The target is a DUF1492 domain-containing protein from Paenibacillus.

Target sequence: MYSQMEDIGQDTMFDVDNRLIICKLLEGLSSSVGREILLKLYIKDQKEAEVARELNISQQAVNRWKNKMLKELSQMLRSAN

Starting antibody Fv, with heavy and light chains each numbered sequentially: VH: QVQLLESGAVLARPGTSVKISCKASGFIFKKRTMHWVKQRPGQGLEWIGGNSVRRGISMYDPKFQGRVTITADTSTSTVFMELSSLRSEDTAVYYCARGTTFALDYWGQGTLVTVSS VL: DIQMTQSPSSLSASVGDRVTITCKASQDIYRMLSWYQQKPEKAPKSLIYYAGVLEDGVPSRFSGSGSGTDYTLTISSLQPEDFATYYCLQLVYKQLTFGGGTKVEIK

Predicted structure:
Amino acid sequence: MYSQMEDIGQDTMFDVDNRLIICKLLEGLSSSVGREILLKLYIKDQKEAEVARELNISQQAVNRWKNKMLKELSQMLRSAN
Amino acid sequence: QVQLLESGAVLARPGTSVKISCKASGFIFKKRTMHWVKQRPGQGLEWIGGNSVRRGISMYDPKFQGRVTITADTSTSTVFMELSSLRSEDTAVYYCARGTTFALDYWGQGTLVTVSS
Amino acid sequence: DIQMTQSPSSLSASVGDRVTITCKASQDIYRMLSWYQQKPEKAPKSLIYYAGVLEDGVPSRFSGSGSGTDYTLTISSLQPEDFATYYCLQLVYKQLTFGGGTKVEIK
């Protein structure tokens, strides 16, 4: 599992090109719920249990969404390169 | 958990400089950007500039370019703003804020800088 | 250089009202927009990021929407603690730009 999510979570504030790439990746995800979960986990540094409580779903569901979205990101990054 | 603690209020004379600080805790300092935002009495928010702690670079609004320097000290998790050639319109509250890709998500309490003759 | 036009600049509303605030950007900001609430003599508080994702602890009566150049903050049923000034911020380009603010006052 590559660290693309660590890259997304790092600051890109002064790098317009990287911010636009991040926006494209996020909008390419198949699920808005899944996207929100990735943002909370990797941008906000929230724990899976915390995200589960906020969204009123199980922690196992958060983990499944996370892994599904990470797989989609990995596939998009491979095809873009 | 995340805390941003700014230095105390400053009274300064026109033409001098001020350096204020913002100590961060509760997060990985190098993972985020740190920003300074100005608010004059009764006015809106105005971005001054920011520092990429990871990249060690700063960016400024052109209105402040040449008068402002923003630096970070990773050993103390502290960001600084120095503003020179002070004028009366620099009287304002100065906020530090933590930046993510998508927001300024945590803010300091604000530092009042008063520039008076 | 991005212009952020926020409207209205002020509004009067009653508890329970639906309140809508808009921000228009002079060019596409790709949903890289956040909303802030500021009460008198307090620091701003982040409410919404990525145009529509609520910050932790923000009540569900707050929502954000929009894409491209047009973005909206909605409070579905205004509460007494919601009387404040609201700001949008674009975070796409090298310079961050706040909207001019919207003061929400008691009618």

Every structure and outcome described here comes from a model's prediction, not from an experiment.

## Light position 92

What does light Val92Met do in CDR-L3? It is expected to make a stronger binder, and this candidate becomes the parent. Valine offers only a backbone hydrogen bond to target Arg19. Methionine keeps that bond and also lies against target Arg19 and Leu20, so the benefit probably comes from a longer nonpolar side chain reaching the helix.

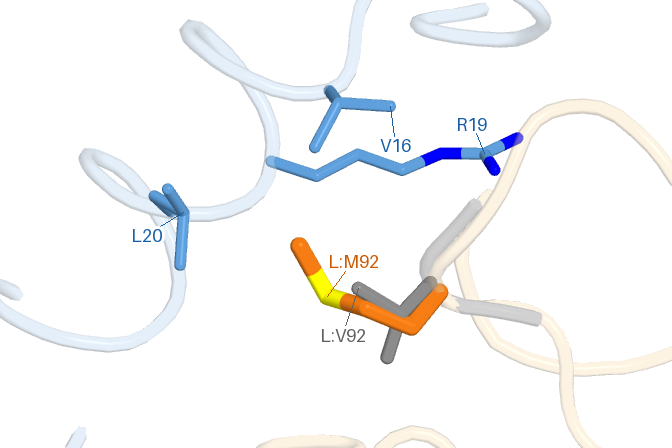
Light Val92Met near target Val16, Arg19 and Leu20, with the old side chain gray, the new one orange and the target's residues blue. These views use one predicted model apiece and draw its polar contacts as dashes; some don't hold up in repeat predictions, and the text doesn't count them.

## Light position 49

How does the framework take light Tyr49Pro? A much weaker binder is expected, so the parent stays. The tyrosine rests against target Leu39 and Lys44; with proline, the complex cannot be modelled reliably. Losing the aromatic surface could be responsible, as could proline's constraint on the backbone.

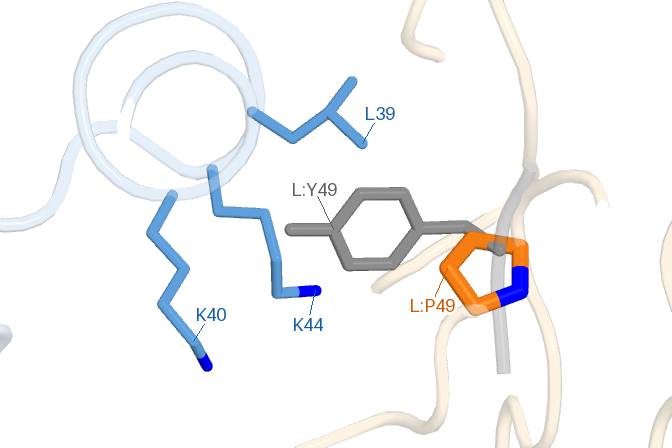
Light Tyr49Pro beside target Leu39, Lys40 and Lys44.

## Heavy position 35

And heavy His35Glu, in CDR-H1? This candidate is expected to be a weaker binder and is dropped. Histidine sits against target Met13, which glutamate hardly reaches. A carboxylate is probably a poor neighbor for that nonpolar side chain, even though a salt bridge appears elsewhere, between heavy Arg55 and target Asp11.

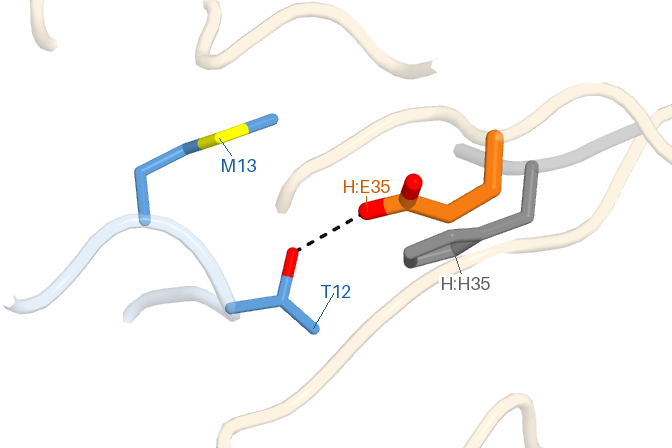
Heavy His35Glu with target Thr12 and Met13.

## Light position 93

Does light Tyr93Leu in CDR-L3 make a difference? Predicted binding is about the same, and tyrosine stays. Leucine gives up contact with target Val16 but keeps the backbone hydrogen bond to target Arg19, suggesting that the ring contributes little.

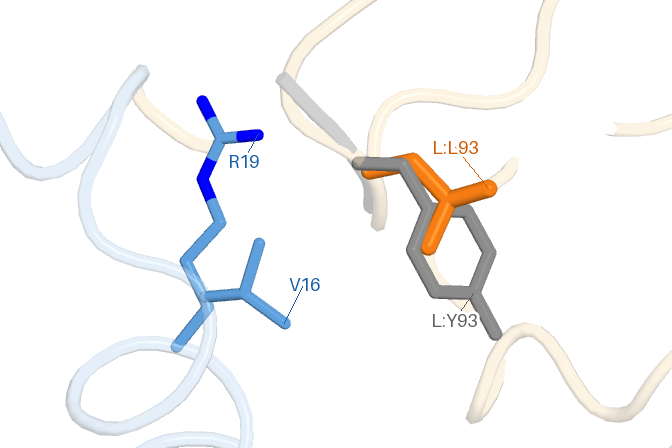
Light Tyr93Leu near target Val16 and Arg19.

## Heavy position 58

What about heavy Ser58Gly in CDR-H2? The candidate is expected to bind much like the parent, which is retained. Neither residue makes lasting contact with the target, so there is little to gain or lose directly.

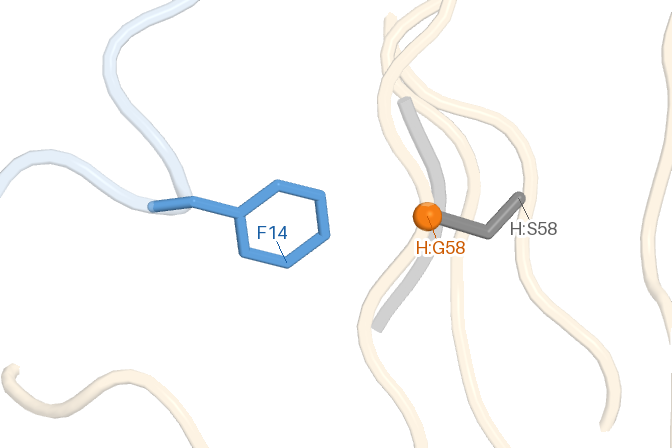
Heavy Ser58Gly, shown with target Phe14.

## Light position 30

What follows from light Tyr30Val in CDR-L1? We expect a weaker binder and keep the tyrosine. Its ring covers both Leu20 and Cys23 on the target helix, whereas valine reaches only Cys23. The smaller side chain apparently leaves useful nonpolar surface uncovered.

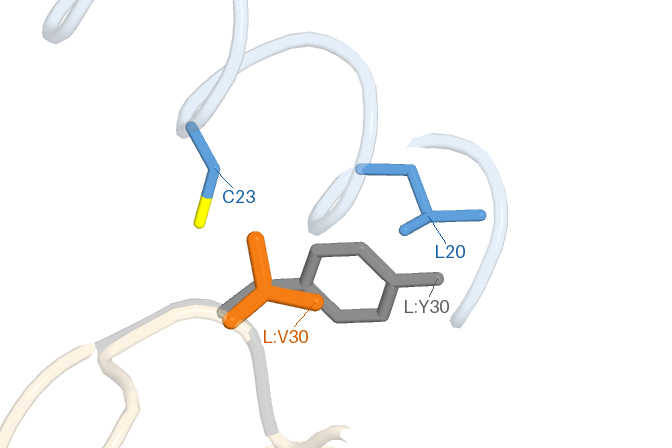
Light Tyr30Val beside target Leu20 and Cys23.

## Light positions 49 and 93

What if framework edit light Tyr49Asp accompanies light Tyr93Ile in CDR-L3? The pair is expected to give a far weaker binder and is discarded. No dependable binding arrangement emerges to compare with the parent, where light Tyr49 meets target Leu39 and Lys44 and light Tyr93 meets target Val16 and Arg19. Suspicion falls on position 49, since proline there was damaging and leucine at 93 was tolerated, but neither edit is tested alone.

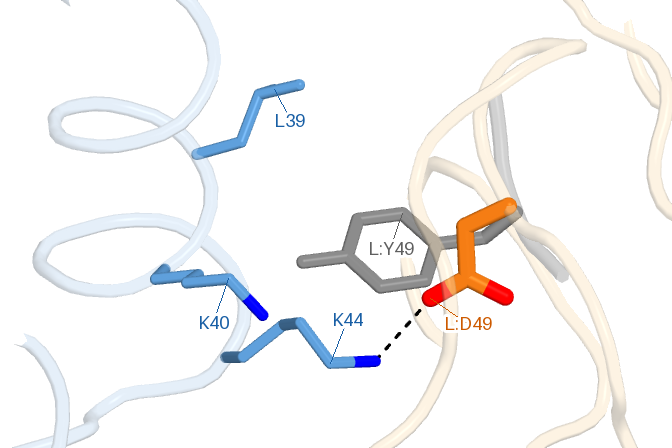
Light Tyr49Asp with target Leu39, Lys40 and Lys44.

## Heavy position 98 and light position 50

How do heavy Arg98Tyr in CDR-H3 and light Tyr50Arg in CDR-L2 fare together? The expectation is a much weaker binder, so neither is kept. The first removes a positive charge near target Lys44, which sounds helpful. The second removes a ring that lies against target Leu26, Glu27 and Leu39 and hydrogen-bonds to Glu27. The new complex is too uncertain to read, and the blame cannot be divided.

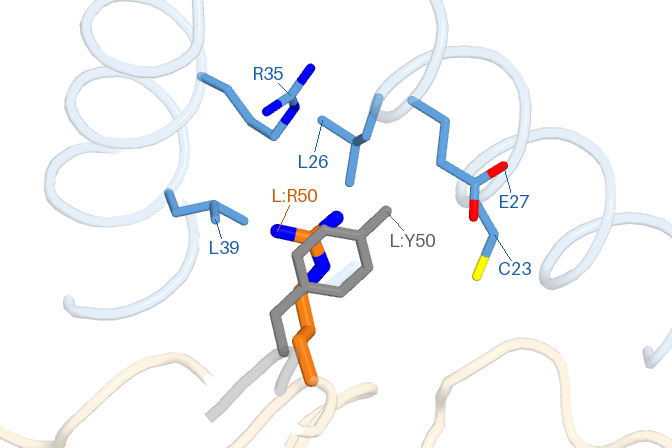
Light Tyr50Arg among target Cys23, Leu26, Glu27, Arg35 and Leu39.

## Heavy position 31

What comes of heavy Lys31Arg in CDR-H1? No real change in binding is expected, and lysine remains. Arginine loses the salt bridge to target Asp45 and only grazes target Gly9 and Asp11. The bridge may be dispensable because heavy Arg32 also pairs with that aspartate.

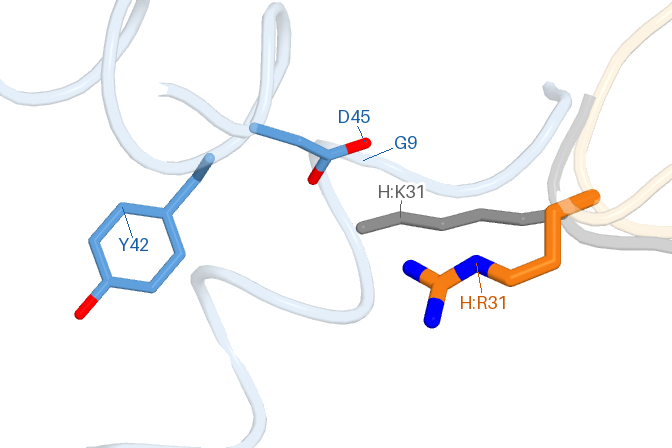
Heavy Lys31Arg near target Gly9, Tyr42 and Asp45.

## Heavy position 101

Now, what does heavy Thr101Gly do in CDR-H3? This candidate is expected to be a much stronger binder and becomes the parent. Threonine merely brushes target Ile8, Gln10 and Thr12, while glycine makes backbone hydrogen bonds to target Asp11 and Arg19. Removing the side chain plausibly lets the backbone approach or turn toward these partners. Target Phe14 also trades contact with heavy Ile57 for heavy His35 and Trp47.

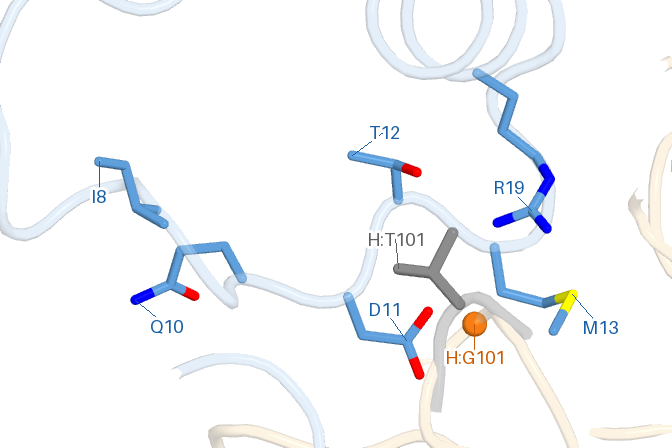
Heavy Thr101Gly with target Ile8, Gln10, Asp11, Thr12, Met13 and Arg19.

## Heavy positions 32 and 101

Suppose we combine heavy Arg32Gln in CDR-H1 with heavy Gly101Ala in CDR-H3? A far weaker binder is expected, and the parent stands. Glutamine loses arginine's salt bridge to target Asp45 and its hydrogen bond to the backbone of target Ile43. Alanine loses both of glycine's backbone bonds. That fits the idea that even a methyl group obstructs position 101, though either edit could account for the outcome.

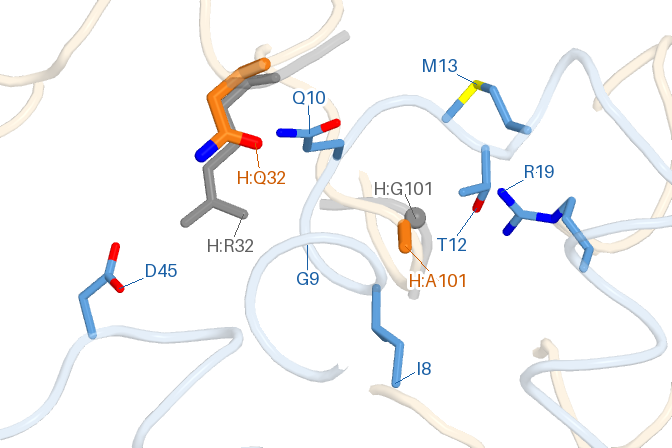
Heavy Gly101Ala and Arg32Gln with target Ile8, Gly9, Gln10, Thr12, Met13, Arg19 and Asp45.

## Heavy position 52

Does heavy Ser52Asp in CDR-H2 matter? Expected binding holds roughly level, so serine stays. Aspartate presses against target Phe14, which serine only skims, but heavy His35 and Trp47 lose their contact with that ring. The changes may simply cancel.

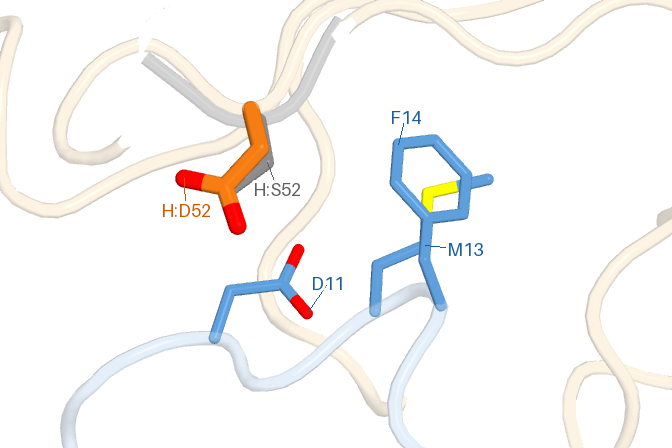
Heavy Ser52Asp near target Asp11, Met13 and Phe14.

## Heavy position 99

What happens with heavy Gly99Asp in CDR-H3? It is expected to yield a weaker binder and is set aside. Glycine lightly touches target Asp11; aspartate instead contacts and hydrogen-bonds to target Thr12. Meanwhile, target Met13 loses light Leu96 and finds other partners. The added bulk and charge may displace the target loop at a cost the new bond cannot repay.

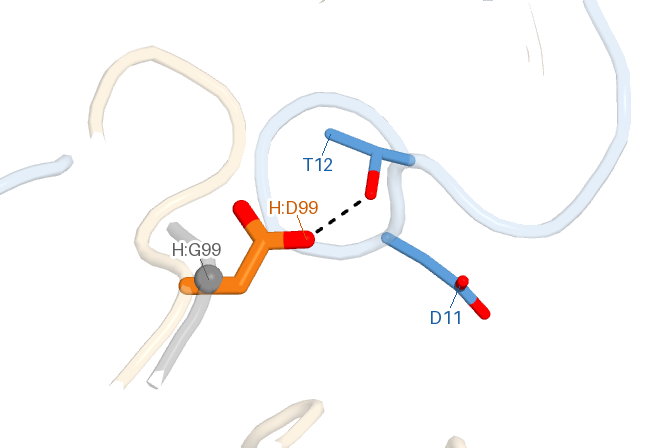
Heavy Gly99Asp beside target Asp11 and Thr12.

## Heavy position 100

And heavy Thr100Ala, next along CDR-H3? Here we expect a weaker binder, so threonine is retained. Both residues make only glancing contacts, including with target Ile43. However, neighboring heavy Gly101 loses its backbone bond to target Arg19, suggesting that threonine helps hold the loop in position.

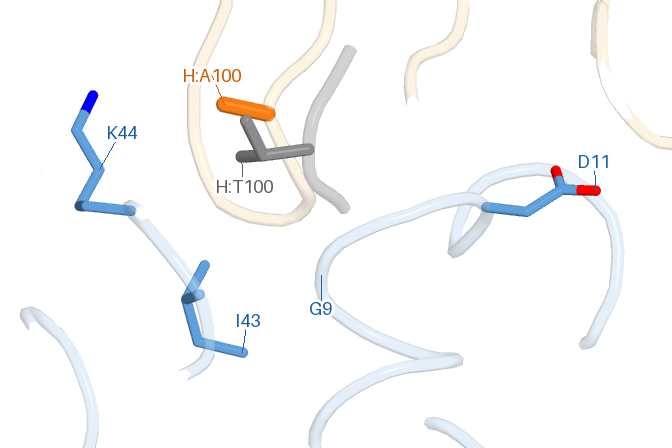
Heavy Thr100Ala with target Gly9, Asp11, Ile43 and Lys44.

## Light position 50

How does light Tyr50Asp fare in CDR-L2? The candidate is expected to be a weaker binder and goes no further. In the current parent, tyrosine lies across target Leu26, Arg35 and Leu39. Aspartate forms a salt bridge with Arg35 and still meets Leu39, but loses Leu26. Broad nonpolar coverage seems worth more here than a charge pair.

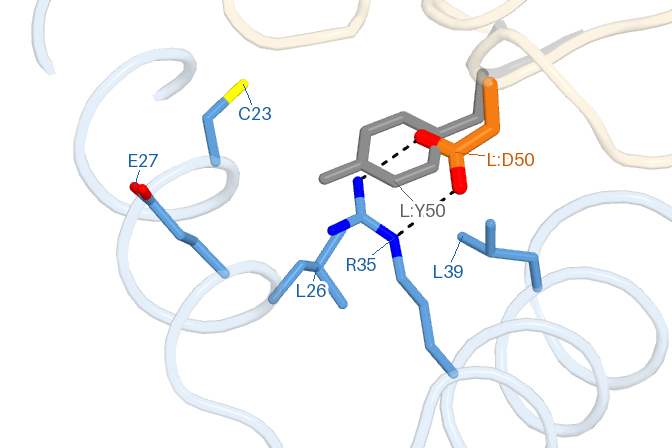
Light Tyr50Asp among target Cys23, Leu26, Glu27, Arg35 and Leu39.

## Heavy and light positions 55

What about heavy Arg55His in CDR-H2 together with light Glu55Gln in CDR-L2? Together they are expected to make a much weaker binder, and both are dropped. Histidine settles against target Phe14, which arginine only brushed. Glutamine turns a salt bridge with target Lys44 into a hydrogen bond. Losing that charge pair is a plausible cause, but the edits are not separated.

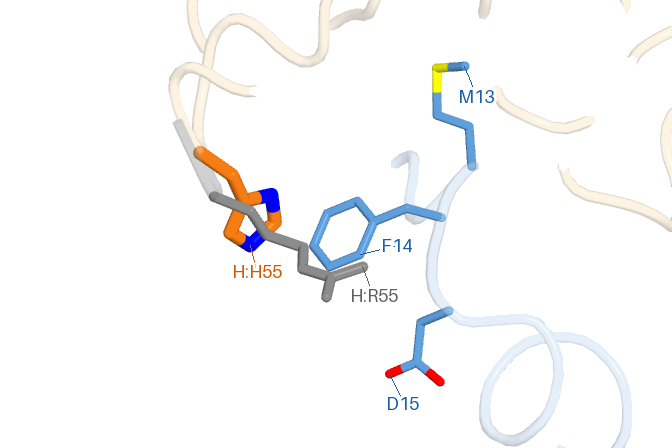
Heavy Arg55His near target Met13, Phe14 and Asp15.

## Light position 94

What does light Lys94Leu bring to CDR-L3? A weaker binder is expected, so lysine stays. Lysine contacts target Phe14, and leucine contacts both Phe14 and Met13, seemingly a good match. Heavy Thr33 and Trp47 lose contact with this target loop while other heavy residues gain it, so the contacts give no clear explanation.

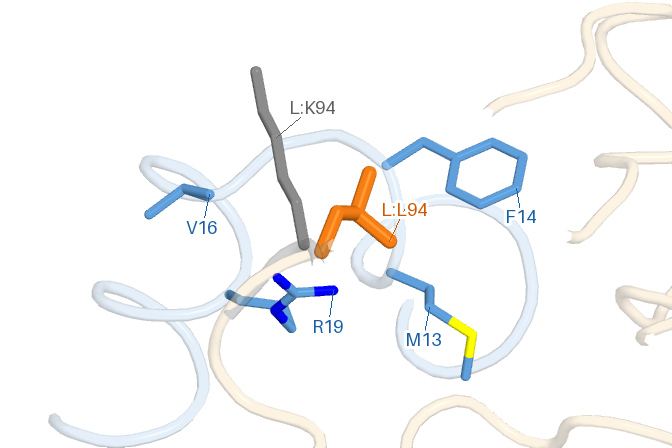
Light Lys94Leu with target Met13, Phe14, Val16 and Arg19.

## Heavy position 53 and light position 32

What results from heavy Val53Leu in CDR-H2 plus light Met32Phe in CDR-L1? This candidate is expected to be a stronger binder, and both edits are carried forward. Heavy position 53 has no persistent target contact either way. At light 32, methionine's contact with target Cys23 gives way to a ring against target Arg19 and Ile22. That fit could explain the gain, although an indirect effect of the leucine cannot be excluded.

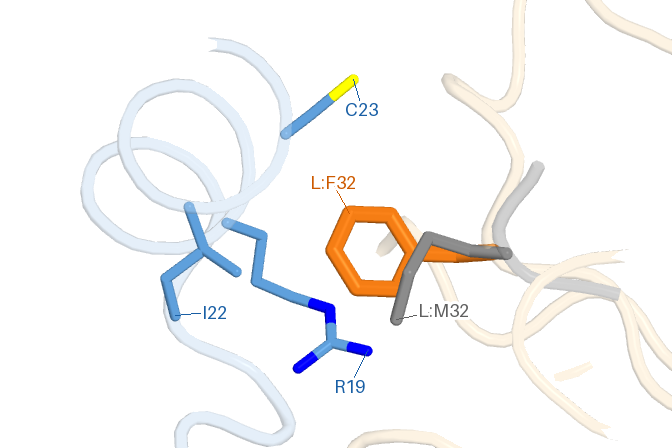
Light Met32Phe beside target Arg19, Ile22 and Cys23.

## What the predictions favor

The best design carries light Val92Met and Met32Phe with heavy Thr101Gly and Val53Leu. It is expected to be a much stronger binder than the starting antibody, and its interface is modelled with confidence.

Final sequence: VH: QVQLLESGAVLARPGTSVKISCKASGFIFKKRTMHWVKQRPGQGLEWIGGNSLRRGISMYDPKFQGRVTITADTSTSTVFMELSSLRSEDTAVYYCARGTGFALDYWGQGTLVTVSS VL: DIQMTQSPSSLSASVGDRVTITCKASQDIYRFLSWYQQKPEKAPKSLIYYAGVLEDGVPSRFSGSGSGTDYTLTISSLQPEDFATYYCLQLMYKQLTFGGGTKVEIK

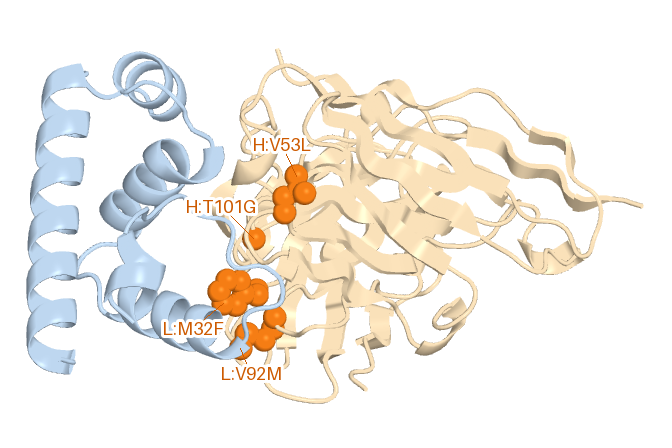
The whole final complex, with the target pale blue, the binder pale orange and side chains that differ from the start as orange spheres.

The predictions favor large nonpolar or aromatic side chains along the target helices. Light Tyr30, Met92 and Phe32 cover the stretch from target Arg19 to Cys23, while light Tyr49, light Tyr50 and heavy Phe102 gather around target Leu39. Shrinking light Tyr30 or replacing either of the other two tyrosines is disfavored.

Near the target loop, they favor room for backbone hydrogen bonds: glycine at heavy 101 to reach target Asp11 and Arg19, with Gly99 and Thr100 alongside. Target Met13 and Phe14 are covered by heavy His35 and neighboring residues, and acidic replacements at heavy 35 or 99 are best avoided.

The salt bridges from heavy Arg32 to target Asp45 and from light Glu55 to target Lys44 look worth preserving, though each was removed only in a paired edit. Heavy 31, 52 and 58 and light 93 tolerate the single edits tried. Above all, the predictions discourage adding a contact at the expense of the existing aromatic coverage or the fit of CDR-H3.